The target is an asymmetrical bis(5'-nucleosyl)-tetraphosphatase from Pancrustacea: MAGCEVVKAAGFVIFRRQPALEYLLMQASYGIHHWTPPKGHVEQGEDLLQTAYRETEEEAGLSKNDLLLTNYSETINYEVNSKPKAVTYYLAELSDGASIKLSNEHQDYKWANLEDACKLVNFPEMQKVLRNCDTFLLSKK

The starting binder is a nanobody, numbered sequentially rather than by an antibody scheme: QVQLQESGGGLVQPGGSLRLSCAASGTLISRLGLGWYRQAPGKERELVASIHVSDITNYAESVEGRFTISRDNVKNTLYLQMNSLKPEDTAMYYCRDMFSFSWGQGTQVTVSS

Predicted starting complex, target first:
């Protein structure tokens, strides 16, 4: 109960229909070049949704108008360097006419169906989030 | 600077209806994404409904089919029509500008038998 030092981050799982569901994944230009949805650390004075929008605009060039927010979100909890971390993902649809513009921190992006997205992220907690998002979207439309 | 003021809360019996209003000033609501949140005692604020600048709406599962978000661009006012109210809908309700993330002051809704 004394762990008030949780590192918090937020981002968006972004989908489109072409015509099947596809998810946006972005490849880091550093480290092992892992694939994730856009996300980043919460800054002073922000709530999680503010962080998700800010990081998505910085990393993918998508503004608030480019994203159609759904009512789904999910938080993953894990440890990085023995410190707890919580990442909250909101689920949003890409609006018509939006295009991706990567920052220097990413070298590539892909739109991938669920199976391919899960292979790319190669991280069980994120794979579960993607599957849950997919289940949610199929039950609503 | 966007300023938001909620009204229309009150005491209502289960199954009843209320319509919340959020009057905006300092900008035109037609240019904003907007949301209604609620906060029950001891809980965090949760988003219950949102309206995108394109007028596409979204609802929390717990209120879908019972609540309707809308706006009147002439009156510069956001609305939340709440039907089939349940005791679990009891909360302080806030409107929020989803672009600047500004909050209104809130209006209390109490649903009790």

The binder's CDR2 loop lies along the target's Asn65 to Asn71, hydrogen bonding to its backbone. CDR3 meets the target's Asp47 and the helical residues Gln50, Tyr53, Lys64 and Asn65. All structures and binding outcomes here are computed, not measured. Each mutant is built on the best design so far, called the reference.

## Mutant 1

With isoleucine 56 to valine, arginine 96 to lysine and phenylalanine 101 to leucine in place, predicted binding is far weaker than for the starting reference. There, Ile56 rests against the target's Leu68, Arg96 forms a salt bridge with its Asp47, and Phe101 sits against its Gln50, Tyr53 and Lys64. Every swap shrinks a contacting side chain, perhaps explaining why no reliable binding arrangement emerges.

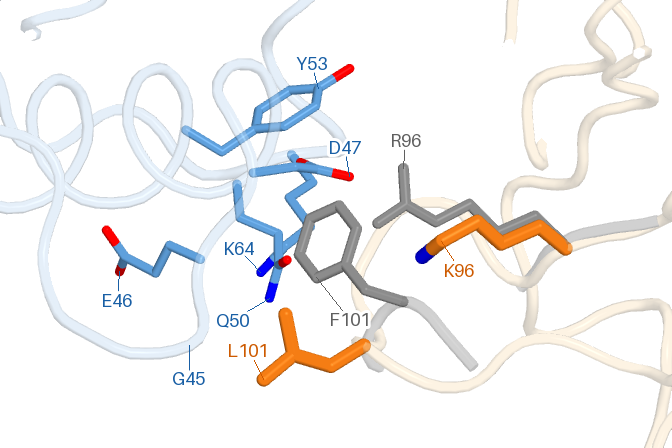
Phe101 to leucine and Arg96 to lysine on the reference pose (old gray, new orange), with target Asp47, Gln50, Tyr53 and Lys64 in blue. In every panel, a dashed line is a polar contact in that particular model; the discussion ignores those that don't recur across predictions.

## Mutant 2

Introduced together, arginine 31 to lysine, leucine 34 to methionine and phenylalanine 99 to aspartate improve predicted binding. In CDR3, Phe99 lies against the target's Lys64 and Asn65, whereas Asp99 only grazes Lys64, whose positive charge may suit it. In CDR1, Lys31 newly brushes target Asn65, and position 34 has no lasting contact either way. The binder's Leu47 also gains contact with target Leu69. No single cause stands out, and all three swaps enter the reference.

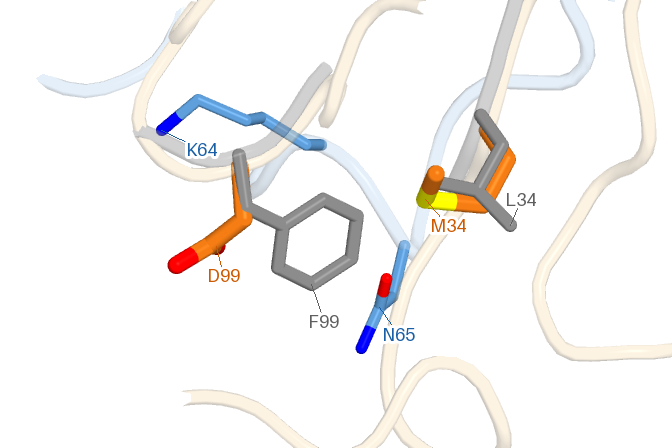
Phe99 to aspartate and Leu34 to methionine, with target Lys64 and Asn65.

## Mutant 3

Carrying histidine 52 to asparagine, tyrosine 59 to tryptophan and aspartate 99 to asparagine, the binder is predicted to bind far worse. His52 hydrogen bonds to the target's backbone at Asn65 and Leu67 and leans on its Asn65 and Leu68. The mutant's placement is uncertain, but asparagine may be too small to do both jobs.

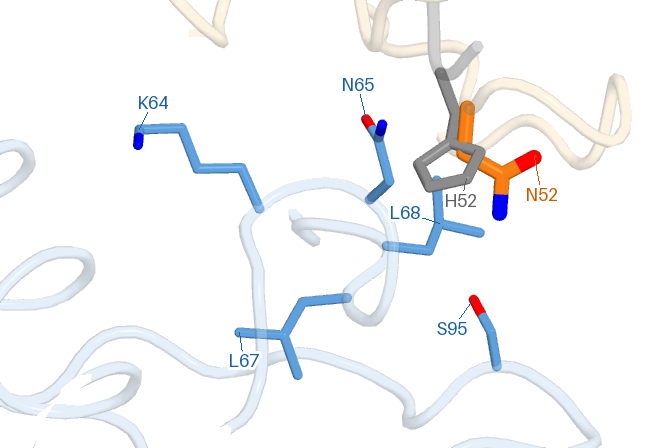
His52 to asparagine, with target Asn65, Leu67 and Leu68.

## Mutant 4

With isoleucine 56 to leucine, tyrosine 59 to arginine and phenylalanine 101 to isoleucine, the modelled complex seems much more loosely bound. It has no dependable geometry. One suspect is the loss of the flat ring at 101, which suits an aromatic neighbor like the target's Tyr53.

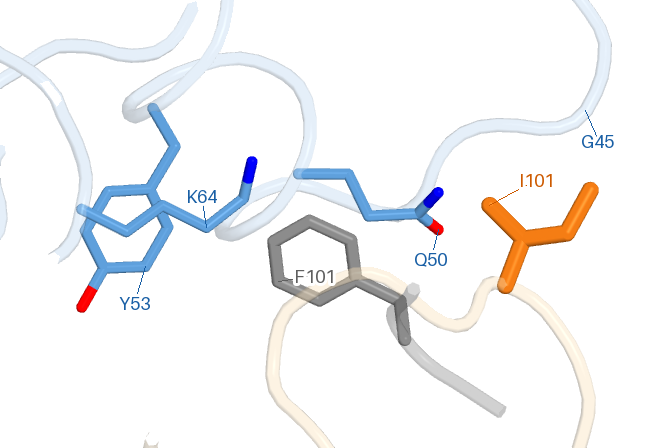
Phe101 to isoleucine on the reference pose, with target Gln50, Tyr53 and Lys64.

## Mutant 5

As a result of valine 53 to serine, asparagine 58 to threonine and methionine 98 to glutamine, much predicted affinity is lost. In the reference, Val53 meets target Asn65, Asn58 meets target Thr70, and Met98 skims target Leu49, Lys64 and Leu69. Making two greasy side chains polar may weaken this packing, though the new contacts are unresolved.

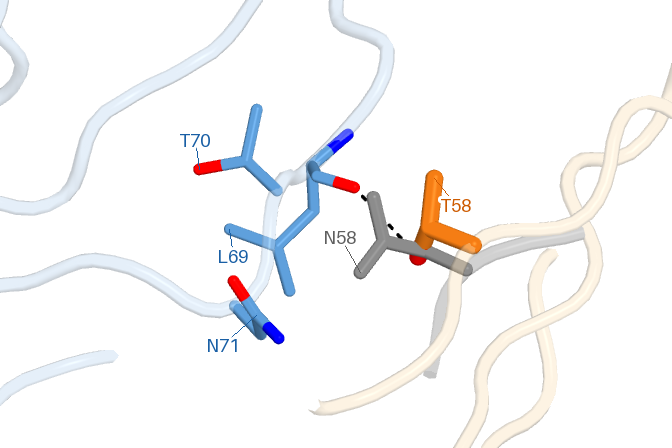
Asn58 to threonine, with target Leu69, Thr70 and Asn71.

## Mutant 6

With tyrosine 59 to threonine, aspartate 99 to threonine and phenylalanine 101 to tryptophan in place, predicted binding is stronger. Trp101 keeps the target's Gln50, Tyr53 and Lys64 as partners, and its larger ring may cover them better. Thr59 retains a hydrogen bond from its backbone to target Asn71, and Thr99 still only grazes target Lys64. The binder's Asn58 gains a hydrogen bond to the target's Thr70 backbone, while its Leu47 leaves target Leu69. This becomes the reference.

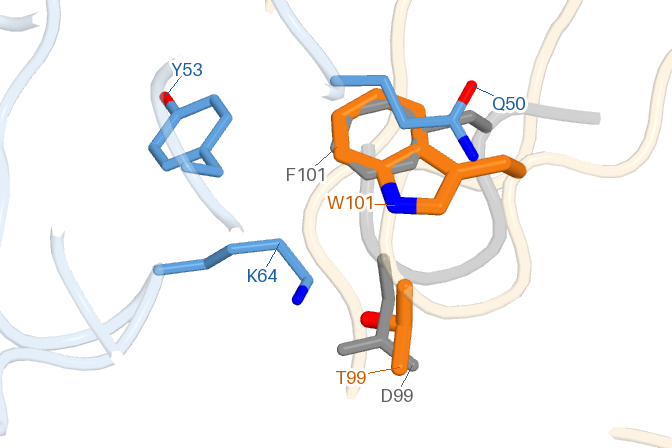
Phe101 to tryptophan and Asp99 to threonine, with target Gln50, Tyr53 and Lys64.

## Mutant 7

When introduced, methionine 34 to leucine, threonine 59 to tyrosine and tryptophan 101 to phenylalanine sharply impair predicted binding. Contacts at these positions are unchanged, though the binder's Asn58 loses touch with target Leu69. That hardly explains so large a drop.

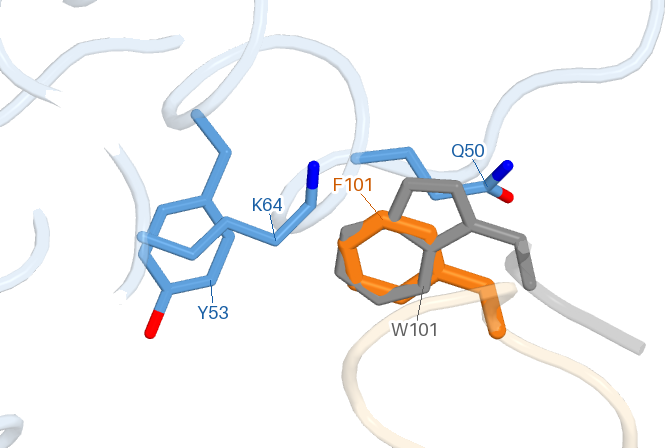
Trp101 to phenylalanine, with target Gln50, Tyr53 and Lys64.

## Mutant 8

Carrying methionine 98 to phenylalanine, threonine 99 to aspartate and tryptophan 101 to glycine, the binder is expected to bind far worse. Met98 and Thr99 touch the target only lightly, but glycine removes the whole ring at 101 and may loosen CDR3. No convincing complex results.

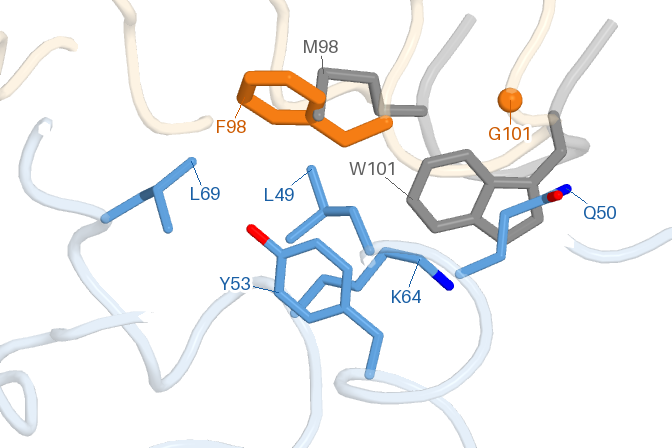
Met98 to phenylalanine and Trp101 to glycine, with target Leu49, Gln50, Tyr53 and Lys64.

## Mutant 9

With histidine 52 to tyrosine, isoleucine 56 to tyrosine and arginine 96 to serine, the computed complex seems far looser. Its arrangement is unclear, but two tyrosines may crowd the target's Leu68. Serine also lacks the charge and reach that link Arg96 to target Asp47 and, through a hydrogen bond, Gln50.

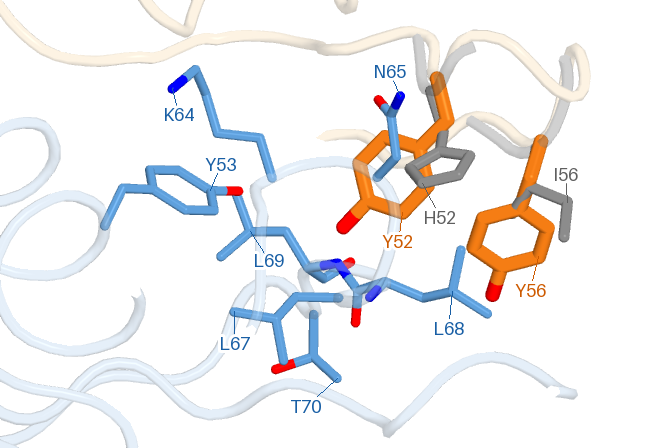
His52 and Ile56 to tyrosine on the reference pose, with target Asn65, Leu67 and Leu68.

## Mutant 10

Valine 53 to tryptophan, asparagine 58 to glutamate and tryptophan 101 to phenylalanine cost much predicted affinity. The reference's Asn58 lies along target Leu69 to Asn71, hydrogen bonding to the Thr70 and Asn71 backbone. Glutamate's charged side chain cannot donate such bonds, and tryptophan may be too bulky beside target Asn65. The mutant cannot be placed reliably.

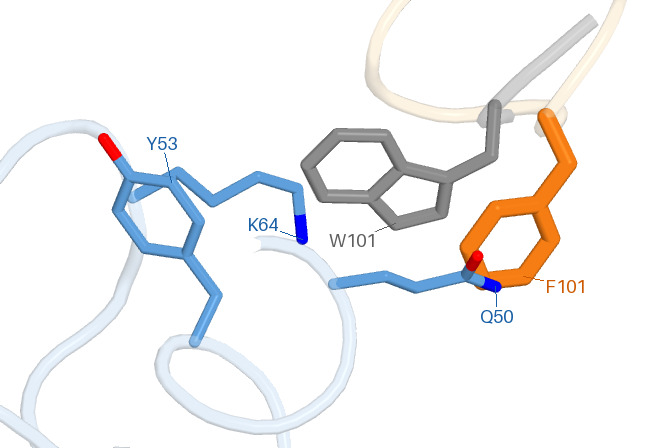
Trp101 to phenylalanine on the reference pose, with target Gln50, Tyr53 and Lys64.

## Mutant 11

With leucine 28 to threonine, threonine 99 to aspartate and tryptophan 101 to glycine in place, predicted binding is far weaker. No clear pose emerges. Leu28 has no stable target contact and Asp99 is tolerated in mutant 2, so suspicion falls on the missing ring.

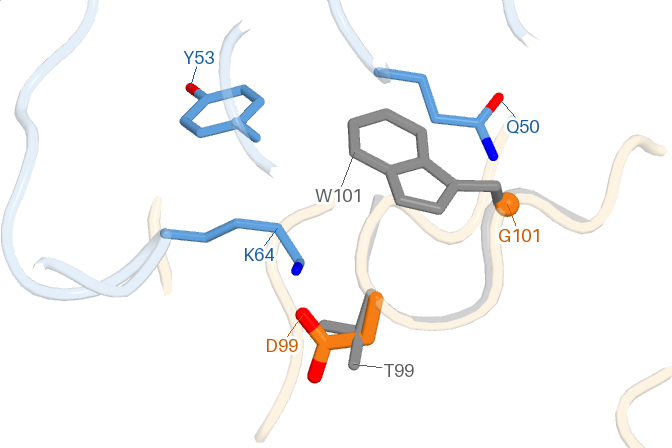
Thr99 to aspartate and Trp101 to glycine on the reference pose, with target Gln50, Tyr53 and Lys64.

## Mutant 12

Introduced together, leucine 28 to threonine, threonine 59 to tyrosine and tryptophan 101 to phenylalanine greatly impair modelled binding. Their own contacts are unchanged, but the binder's Asn58 loses its packing against target Leu69 and Asn71 and its bond to the Thr70 backbone. Alongside mutant 7, this suggests that Thr59, Trp101 or both help seat Asn58.

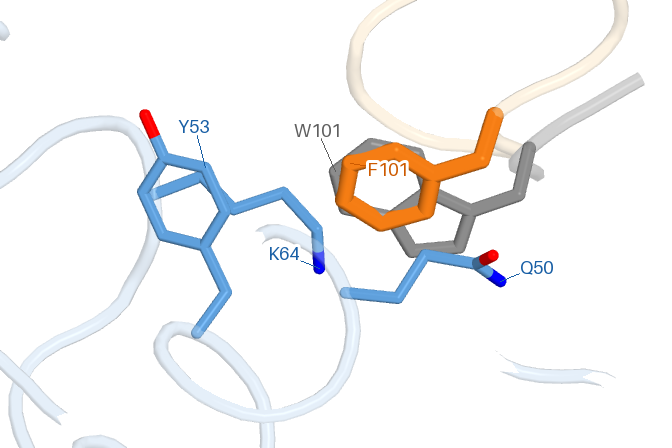
Trp101 to phenylalanine, with target Gln50, Tyr53 and Lys64.

## Mutant 13

Carrying serine 54 to asparagine, asparagine 58 to lysine and tryptophan 101 to valine, the binder is predicted to bind much worse. Ser54 only brushes target Leu68, so losing the compact amide at 58 and the ring at 101 probably matters more. Where the mutant sits is uncertain.

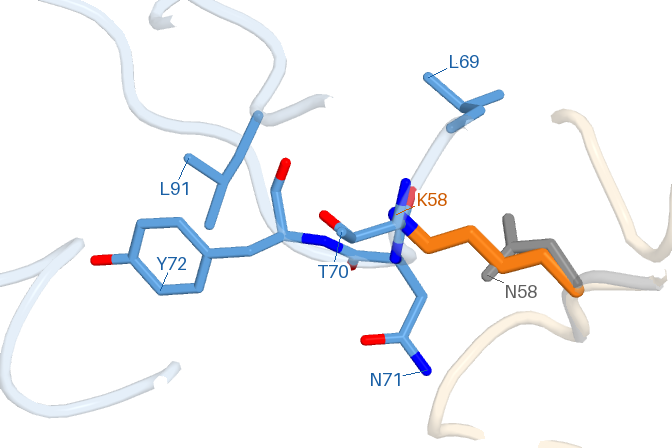
Asn58 to lysine on the reference pose, with target Leu69, Thr70 and Asn71.

## Mutant 14

With serine 50 to alanine, threonine 59 to tryptophan and arginine 96 to lysine, the modelled complex seems much more loosely bound. Its geometry is unresolved. The binder's Ser50 merely skims target Leu69. Lysine keeps the charge at 96 but may not span target Asp47 and Gln50 as arginine does, and bulk at 59 could also hurt.

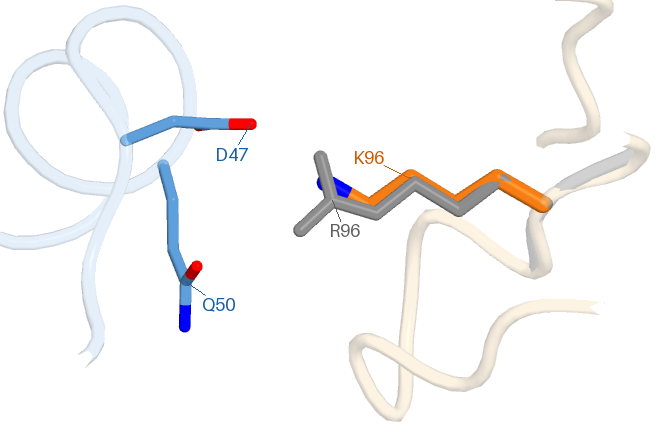
Arg96 to lysine on the reference pose, with target Asp47 and Gln50.

## Mutant 15

As a result of histidine 52 to tyrosine, serine 54 to alanine and isoleucine 56 to leucine, predicted affinity falls steeply. All three original residues touch the target's Leu68. Reshaping them may spoil that fit and the hydrogen bonds at 52, though no trustworthy structure shows how.

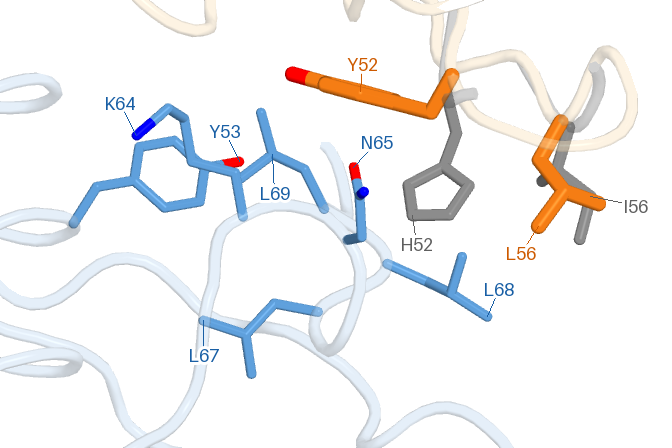
His52 to tyrosine and Ile56 to leucine on the reference pose, with target Asn65, Leu67 and Leu68.

## Mutant 16

With serine 50 to glutamate, serine 54 to aspartate and arginine 96 to tyrosine in place, computed binding is far weaker. The swaps would put acids beside the target's greasy Leu69 and Leu68 and remove the salt bridge to its Asp47. Either could explain the poorly defined complex.

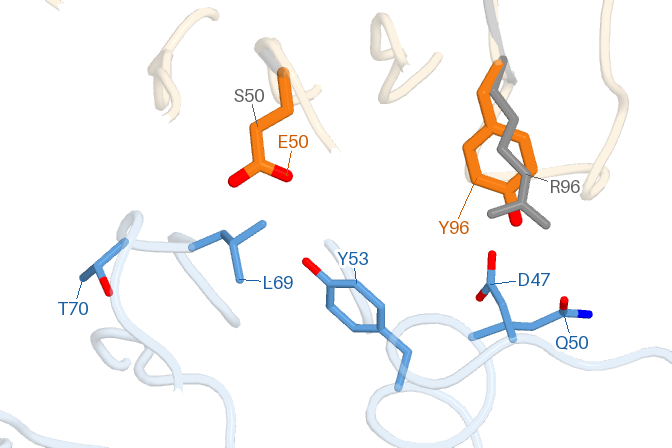
Arg96 to tyrosine and Ser50 to glutamate on the reference pose, with target Asp47, Gln50 and Leu69.

## Mutant 17

When introduced, histidine 52 to threonine, arginine 96 to glutamate and tryptophan 101 to phenylalanine severely impair predicted binding. Glutamate probably repels the target's Asp47, while the smaller residues at 52 and 101 may give up hydrogen bonds and packing. No credible arrangement emerges.

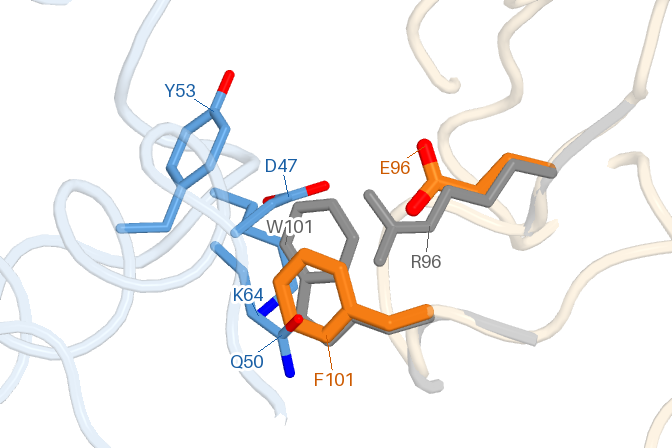
Trp101 to phenylalanine and Arg96 to glutamate on the reference pose, with target Asp47, Gln50, Tyr53 and Lys64.

## What this target wants

The best design is mutant 6, predicted to bind far better than the start through a confidently modelled interface. It carries Lys31, Met34, Thr59, Thr99 and Trp101: QVQLQESGGGLVQPGGSLRLSCAASGTLISKLGMGWYRQAPGKERELVASIHVSDITNTAESVEGRFTISRDNVKNTLYLQMNSLKPEDTAMYYCRDMTSWSWGQGTQVTVSS

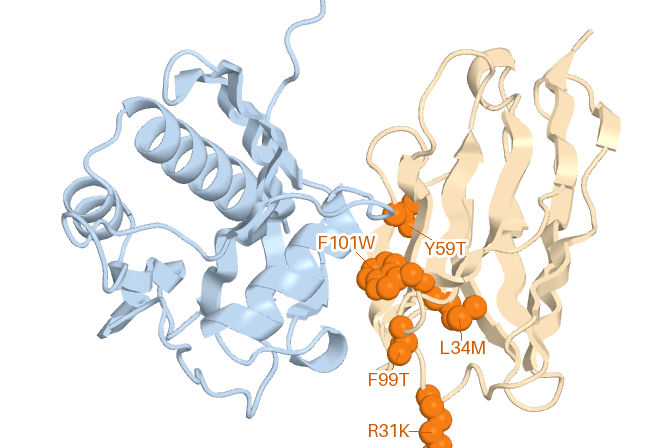
The final complex, target pale blue and binder pale orange, with changed side chains as orange spheres.

In CDR2, the predictions favor side chains that hydrogen bond to the target's backbone, His52 and Asn58, with the branched, greasy Val53 and Ile56 against target Asn65 and Leu68. Position 59 binds through its backbone, with threonine favored alongside Trp101. In CDR3, they favor arginine at 96 for target Asp47 and Gln50, and a large aromatic ring at 101 against target Gln50, Tyr53 and Lys64.

Because the swaps come in groups, each preference is an inference. Still, the predictions argue against shrinking residue 101, putting acids beside the target's Leu68 and Leu69, or replacing the binder's His52, Ile56, Asn58 or Arg96, even with close chemical relatives.